Variants of a nanobody against a Dermabacteraceae methyltransferase domain protein

The target is the methylated-DNA-[protein]-cysteine S-methyltransferase DNA binding domain-containing protein from Dermabacteraceae.

Target sequence: MRMDDLTVERVLRTVEAIPPGRVAGYGQIGAIAGAGPRLVGRIMREWGSSVPWWRVTSHVGTVAPPLRARAFERWADEEITVRPDGGGCRMREAGADLDALREAANAAWADLPAPAADA

Starting nanobody, numbered sequentially: QVQLQESGGGLVQPGSSLRLSCAASGFTFRFAAMHWVRQAPGKGPEWVSSITDYKGKTNYATSVKGRFSISRDNPSKTLYLQMNSLRPEDSAVYYCARARGIGLGGDDGGGLYRGQGTQVTVSS

Predicted starting complex, target first:
């Protein structure tokens, strides 16, 4: 497994670990997986269709306009409330428990090579 | 370059089984959600089945549920479709496909990387 593939694997498995009804920001996922928010965004654009991408938002809960219709249908099923401006959710209400997400992500990575350092 | 190559099609009688294979290259196969799509002559493409990457969650069109089974082998970069209890209406060219991402395209058959297809013909 190449080094950049390992980062992709960690990001995707972290997203998969977000529980239904909760969201996490690109930067929060990156802090857990060892990637910057721009890299997380690029990974999601390339591979995000394979994971629960509708649970990933900006740091303030905003969903990009082209994705809103599809994301908000999924949010209705998971009882995530769209805020009044129609742009996303309130992170104070829908944000995932980040300590729990980190633990779930670490468990999901159990079969991956250990990182050389915290990244 | 994304390359997908389907095989395993053929001419069979109703009630028969076939197993389709798809060899993938030019991308990190294990990260991709993979799909089977079919197209009968004179018709638009019809989505058949999908499988996700990490946990391997599968989904099927109502017309094939219970008869078809999608699977993947990530080390060999191969996608499979096991087709049981084949019917004449299953006759089509079957394509292995990868979505081009999320957003406005890529998850419903419109914006896909796909191979050349393999012909399945079910007739008495």
């Amino acid at each position: 497994m190449r080094m950049d593939d390992l980062t992709v694997e960690r990001v995707l498995r972290t997203v998969e670990a977000i529980p239904p009804g909760r969201v996490a920001g690109y930067g929060q996922i990156g802090a857990i997986a060892g990637a910057g928010p721009r890299l997380v965004g690029r990974i999601m654009r390339e591979w995000g269709s394979s994971v629960p991408w509708w649970r990933v938002t900006s740091h303030v809960g905003t969903v990009a306009p082209p994705l809103r219709a599809r994301a908000f249908e999924r949010w209705a099923d998971e009882e995530i409330t769209v805020r009044p401006d129609g742009g996303g959710c309130r992170m104070r209400e829908a944000g995932a428990d980040l300590d729990a997400l980190r633990e779930a992500a670490n468990a999901a990575w159990a079969d991956l090579p250990a990182p050389a350092a915290d990244a | 370059q994304v390359q997908l190559q389907e095989s395993g099609g053929g001419l069979v009688q109703p009630g028969s089984s076939l197993r389709l294979s798809c060899a993938a290259s030019g991308f990190t196969f294990r990260f991709a959600a993979m799909h089977w799509v079919r197209q009968a002559p004179g018709k638009g493409p019809e989505w058949v089945s999908s499988i996700t990457d990490y946990k391997g969650k599968t989904n099927y069109a109502t017309s094939v549920k219970g008869r078809f089974s999608i699977s993947r082998d990530n080390p060999s970069k191969t996608l499979y479709l096991q087709m049981n209890s084949l019917r004449p209406e299953d006759s089509a060219v079957y394509y292995c496909a990868r979505a081009r991402g999320i957003g406005l395209g890529g998850d419903d058959g419109g914006g896909l990387y796909r191979g050349q297809g393999t012909q399945v013909t079910v007739s008495s």

All structures and binding outcomes described here are computed predictions, not measurements.

The first mutant changes Leu104 to Val and Gly109 to Leu in the binder's CDR3. Leu104 only grazes target Pro66 and Arg70, and Gly109 has no consistent contact. Predicted affinity improves, and this mutant becomes the current lead. Val104 still grazes Arg70 and Leu109 finds no steady partner, but binder Ala33 gains contact with target Ser49, and binder Ile102 with target Arg45. The benefit may come from a shift in the loop and cannot be assigned to either change.

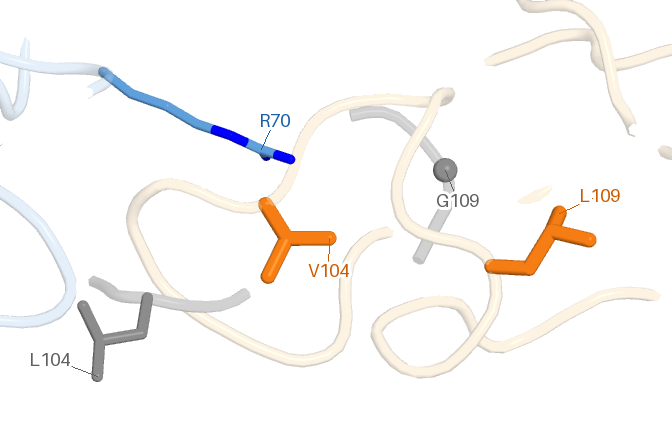
Leu104 to Val and Gly109 to Leu with target Arg70, showing old side chains in gray, new ones in orange and target residues in blue. Each close-up shows one of several predicted models, with close polar atoms joined by dashes; the discussion ignores those that don't recur across predictions.

Binder Ile102, which rests against target Met44, Arg45, Trp53 and Leu67, is changed to Tyr. Binding should persist about unchanged, and the current lead is kept. Tyr102 retains those partners, adds target Gly48 and hydrogen bonds to target Tyr26, while binder Thr52 loses contact with target Ser50. The site seems to have room for a ring, with gains and losses perhaps cancelling.

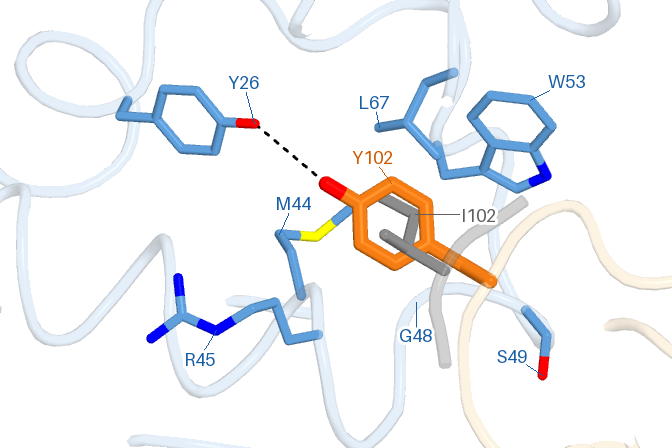
Ile102 to Tyr among target Tyr26, Met44, Arg45, Trp53 and Leu67.

The next mutant combines Ala32 to Phe with Ile102 to Leu. Ala32, in CDR1, lies against target Trp47, and Ile102 occupies the patch around target Trp53. In the model, the binder appears to bind far less tightly, and the pair is dropped. No reliable bound arrangement emerges. A phenyl ring may not fit where a methyl group meets Trp47, although this mutant does not separate the two changes.

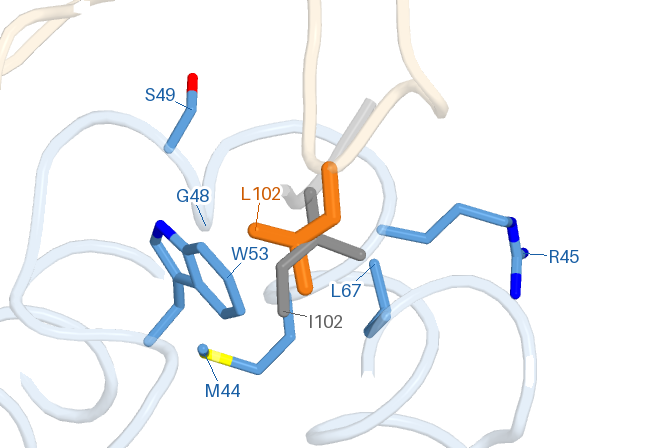
Ile102 to Leu among target Met44, Arg45, Trp53 and Leu67.

Asp108, a CDR3 residue in marginal contact with target Arg70, is changed to Gly. The mutant is predicted to underperform the current lead by a wide margin and is set aside. Its placement on the target is uncertain, and so slight a contact does not explain the loss. Glycine may loosen the loop or remove a longer-range attraction to the arginine.

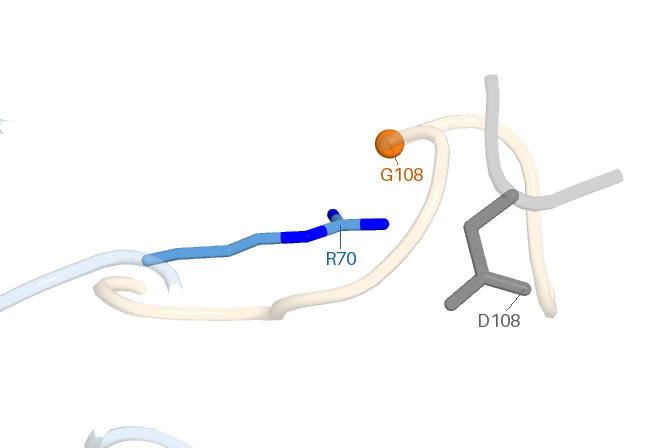
Asp108 to Gly near target Arg70, overlaid on the earlier pose.

Phe31 to Gly is paired with Val104 to Asn. Binder Phe31 sits against target Asp5, Val8, Leu12 and Trp47 and makes a backbone hydrogen bond to target Ser50, whereas Val104 skims target Arg70. The prediction is a probable large impairment, and neither change is kept. The model cannot settle on a complex. Loss of the ring that bridges two target helices is the likelier cause, though Asn104 may contribute.

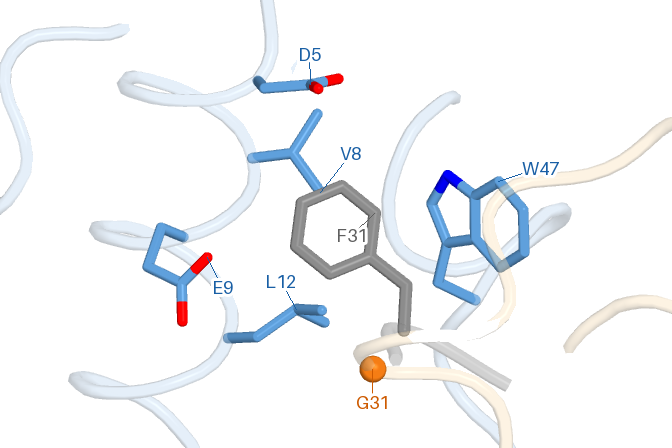
Phe31 to Gly with target Asp5, Val8, Glu9, Leu12 and Trp47.

In CDR2, Tyr54 is changed to Pro. The tyrosine hydrogen bonds to target Glu9 and touches target Leu12, Glu16 and Val51. Computed affinity worsens sharply, so Tyr54 stays. No dependable contacts can be read for the mutant. Proline lacks both the aromatic ring and the hydroxyl, and its constrained backbone may also distort the loop.

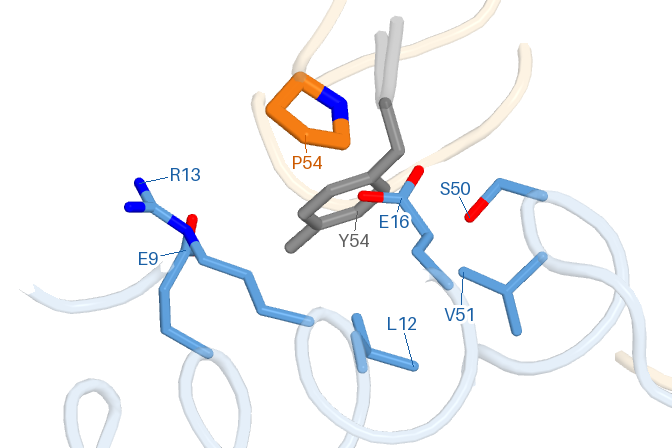
Tyr54 to Pro with target Glu9, Leu12, Arg13, Glu16 and Val51.

Binder Phe31, lodged among target Val8, Leu12 and Trp47, is changed to Tyr. Binding is expected to weaken greatly, and the change is rejected. The binder no longer has a well-defined position. Since only a hydroxyl is added, the site is probably too tight or too nonpolar to accept it.

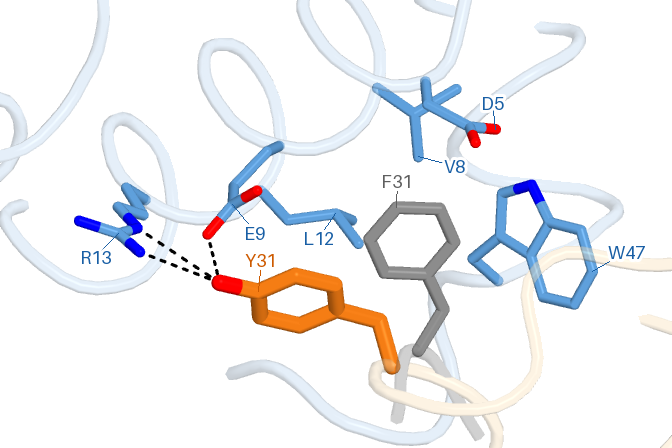
Phe31 to Tyr with target Asp5, Val8, Glu9, Leu12 and Trp47.

Thr28 to Leu and Arg30 to His are made together in CDR1. Thr28 touches target Trp47, and Arg30 forms a salt bridge with target Glu9. The modelled binder appears to hold the target much less tightly, and the current lead stands. The bound geometry is unresolved. Histidine, shorter and mostly neutral, would probably lose the salt bridge, and leucine may crowd Trp47; either could be responsible.

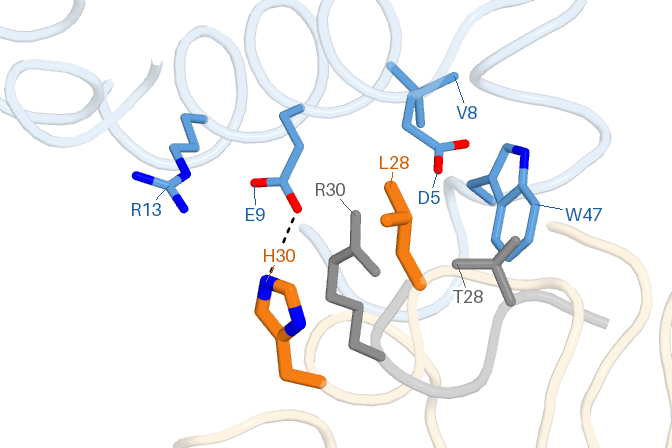
Thr28 to Leu and Arg30 to His with target Asp5, Glu9 and Trp47.

Ile102 to Leu is now combined with Gly110 to Asp. Binder Ile102 contacts target Met44, Arg45, Trp53 and Leu67, while Gly110 has no lasting partner. This mutant is predicted to outperform the current lead and replaces it. Leu102 trades Arg45 for target Gly48 and Ser49 and keeps the rest, while Asp110 makes no stable contact. Leucine may fit the patch better, but an indirect effect of Asp110 is also possible. Its acceptance here points to Phe32 as the problem in the earlier pairing.

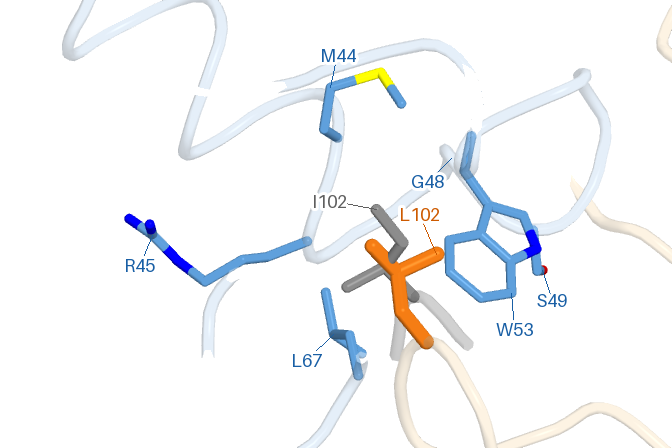
Ile102 to Leu among target Met44, Gly48, Ser49, Trp53 and Leu67.

Thr28 to Leu is next paired with Val104 to Ile. Binder Thr28 adjoins target Trp47, and Val104 brushes target Arg70. A severe impairment is the computed result, and both changes are discarded. The prediction offers no trustworthy interface. Leu28 is common to two poor mutants, which suggests that it fits badly beside Trp47, although it is never tested alone.

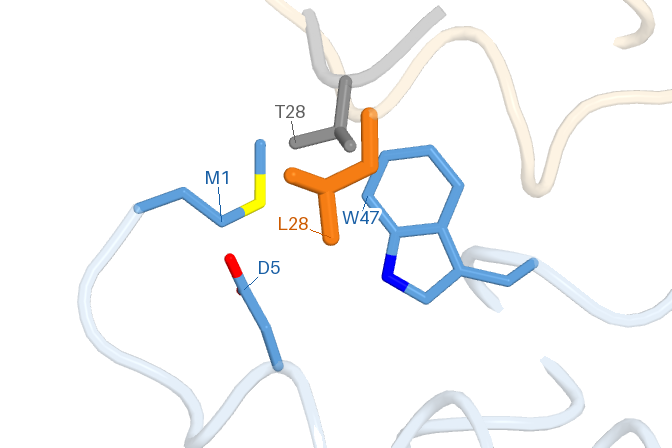
Thr28 to Leu with target Met1, Asp5 and Trp47.

Binder Phe31, which in the current lead touches target Asp5, Val8, Glu9, Leu12 and Trp47, is changed to Ile. Predicted affinity falls steeply, and Phe31 is retained. The mutant cannot be placed with confidence. Hydrophobicity alone seems insufficient, as the shorter, branched side chain probably cannot fill the space of a flat ring.

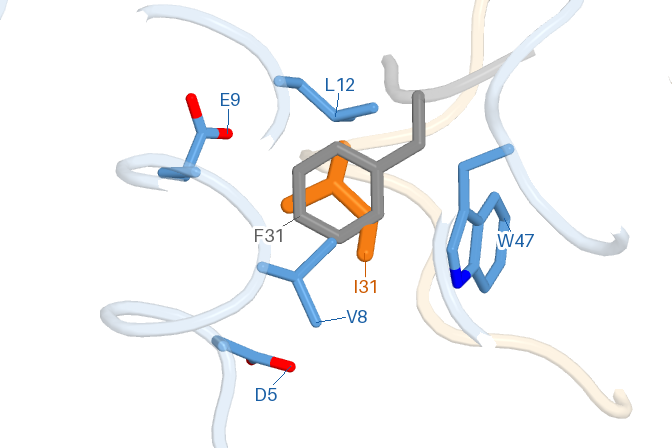
Phe31 to Ile with target Asp5, Val8, Glu9, Leu12 and Trp47.

Another mutant carries Thr28 to Ile and Ala33 to Asn. Binder Thr28 meets target Trp47, and Ala33 lies against target Ser49 and Ser50. Contact with the target should weaken markedly, so the pair is not adopted. No clear binding mode is found. Both changes enlarge small residues at close contacts, so crowding at either is plausible.

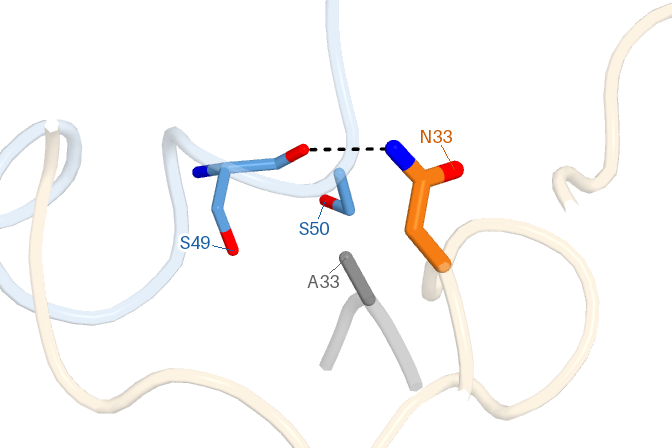
Ala33 to Asn beside target Ser49 and Ser50.

Phe31 to Lys is combined with Tyr54 to Asn. Binder Phe31 fills the site around target Leu12 and Trp47, and Tyr54 now leans on target Arg13. The binder appears far less tightly bound in the prediction, and the current lead is unchanged. The new contacts cannot be established. Burying lysine is probably costly despite the nearby acidic residues, and Asn54 removes a second aromatic surface.

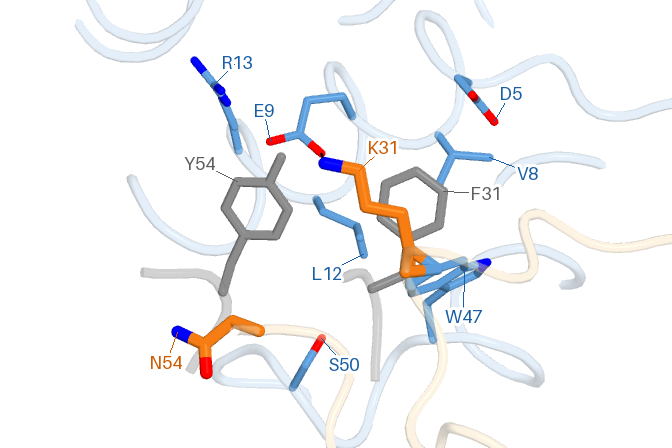
Phe31 to Lys and Tyr54 to Asn with target Val8, Leu12, Arg13 and Trp47.

Phe27 to Met is made with Arg98 to Gly. Both original binder residues contact target Trp47, and Arg98 also holds target Glu46 through a salt bridge and a hydrogen bond to its backbone. The mutant is expected to fall well short of the current lead and is dropped. It yields no convincing complex. The pair probably strips packing from Trp47 and removes a charged anchor, in unknown proportions.

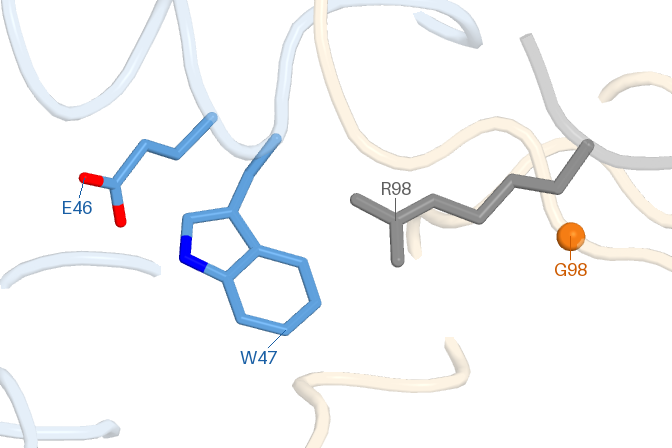
Arg98 to Gly with target Glu46 and Trp47.

Asp53 in CDR2 is changed to Gly. The aspartate sits close to the like charge of target Glu16 and shares a backbone hydrogen bond with target Ser50. The model indicates a probable improvement, and the mutant becomes the current lead. Gly53 still bonds to Ser50 through its backbone, so relief of charge repulsion is the likely reason.

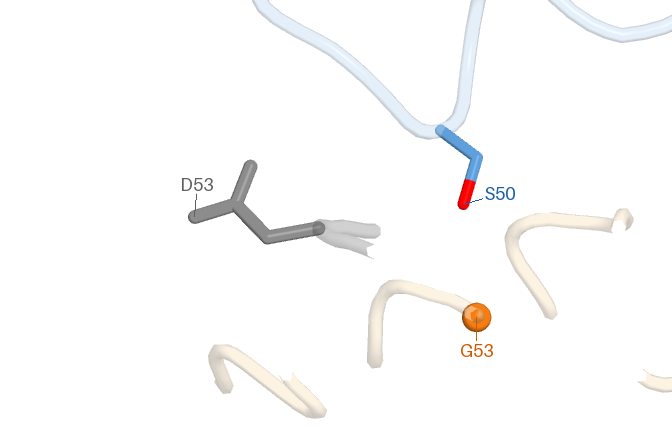
Asp53 to Gly beside target Ser50, with the old binder overlaid on the new pose.

The best design overall carries Asp53 to Gly, Ile102 to Leu, Leu104 to Val, Gly109 to Leu and Gly110 to Asp. It is predicted to bind far better than the start, with moderate confidence in its interface.

Final sequence: QVQLQESGGGLVQPGSSLRLSCAASGFTFRFAAMHWVRQAPGKGPEWVSSITGYKGKTNYATSVKGRFSISRDNPSKTLYLQMNSLRPEDSAVYYCARARGLGVGGDDLDGLYRGQGTQVTVSS

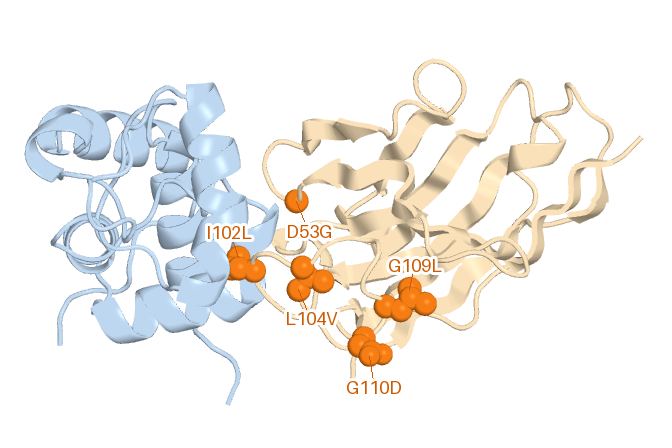
The final complex, with the target in pale blue, the binder in pale orange and side chains that differ from the start as orange spheres.

The predictions favor a binder that surrounds target Trp47 with Phe27, Thr28, Phe31, Ala32 and Arg98. The evidence is clearest for phenylalanine at 31, where neither Tyr nor Ile substitutes. Small residues seem preferred at 28, 32 and 33, though only paired changes test this. In the best design, positive side chains meet the target's acids: binder Arg30 with Asp5 and Glu9, Lys57 with Glu16, and Arg98 with Glu46. Binder position 102 suits a sizeable hydrophobic residue against target Trp53 and Leu67, and accepts Ile, Leu or Tyr. The predictions also favor keeping Tyr54 and Asp108, and avoiding a negative charge at 53, proline at 54 and glycine at 108.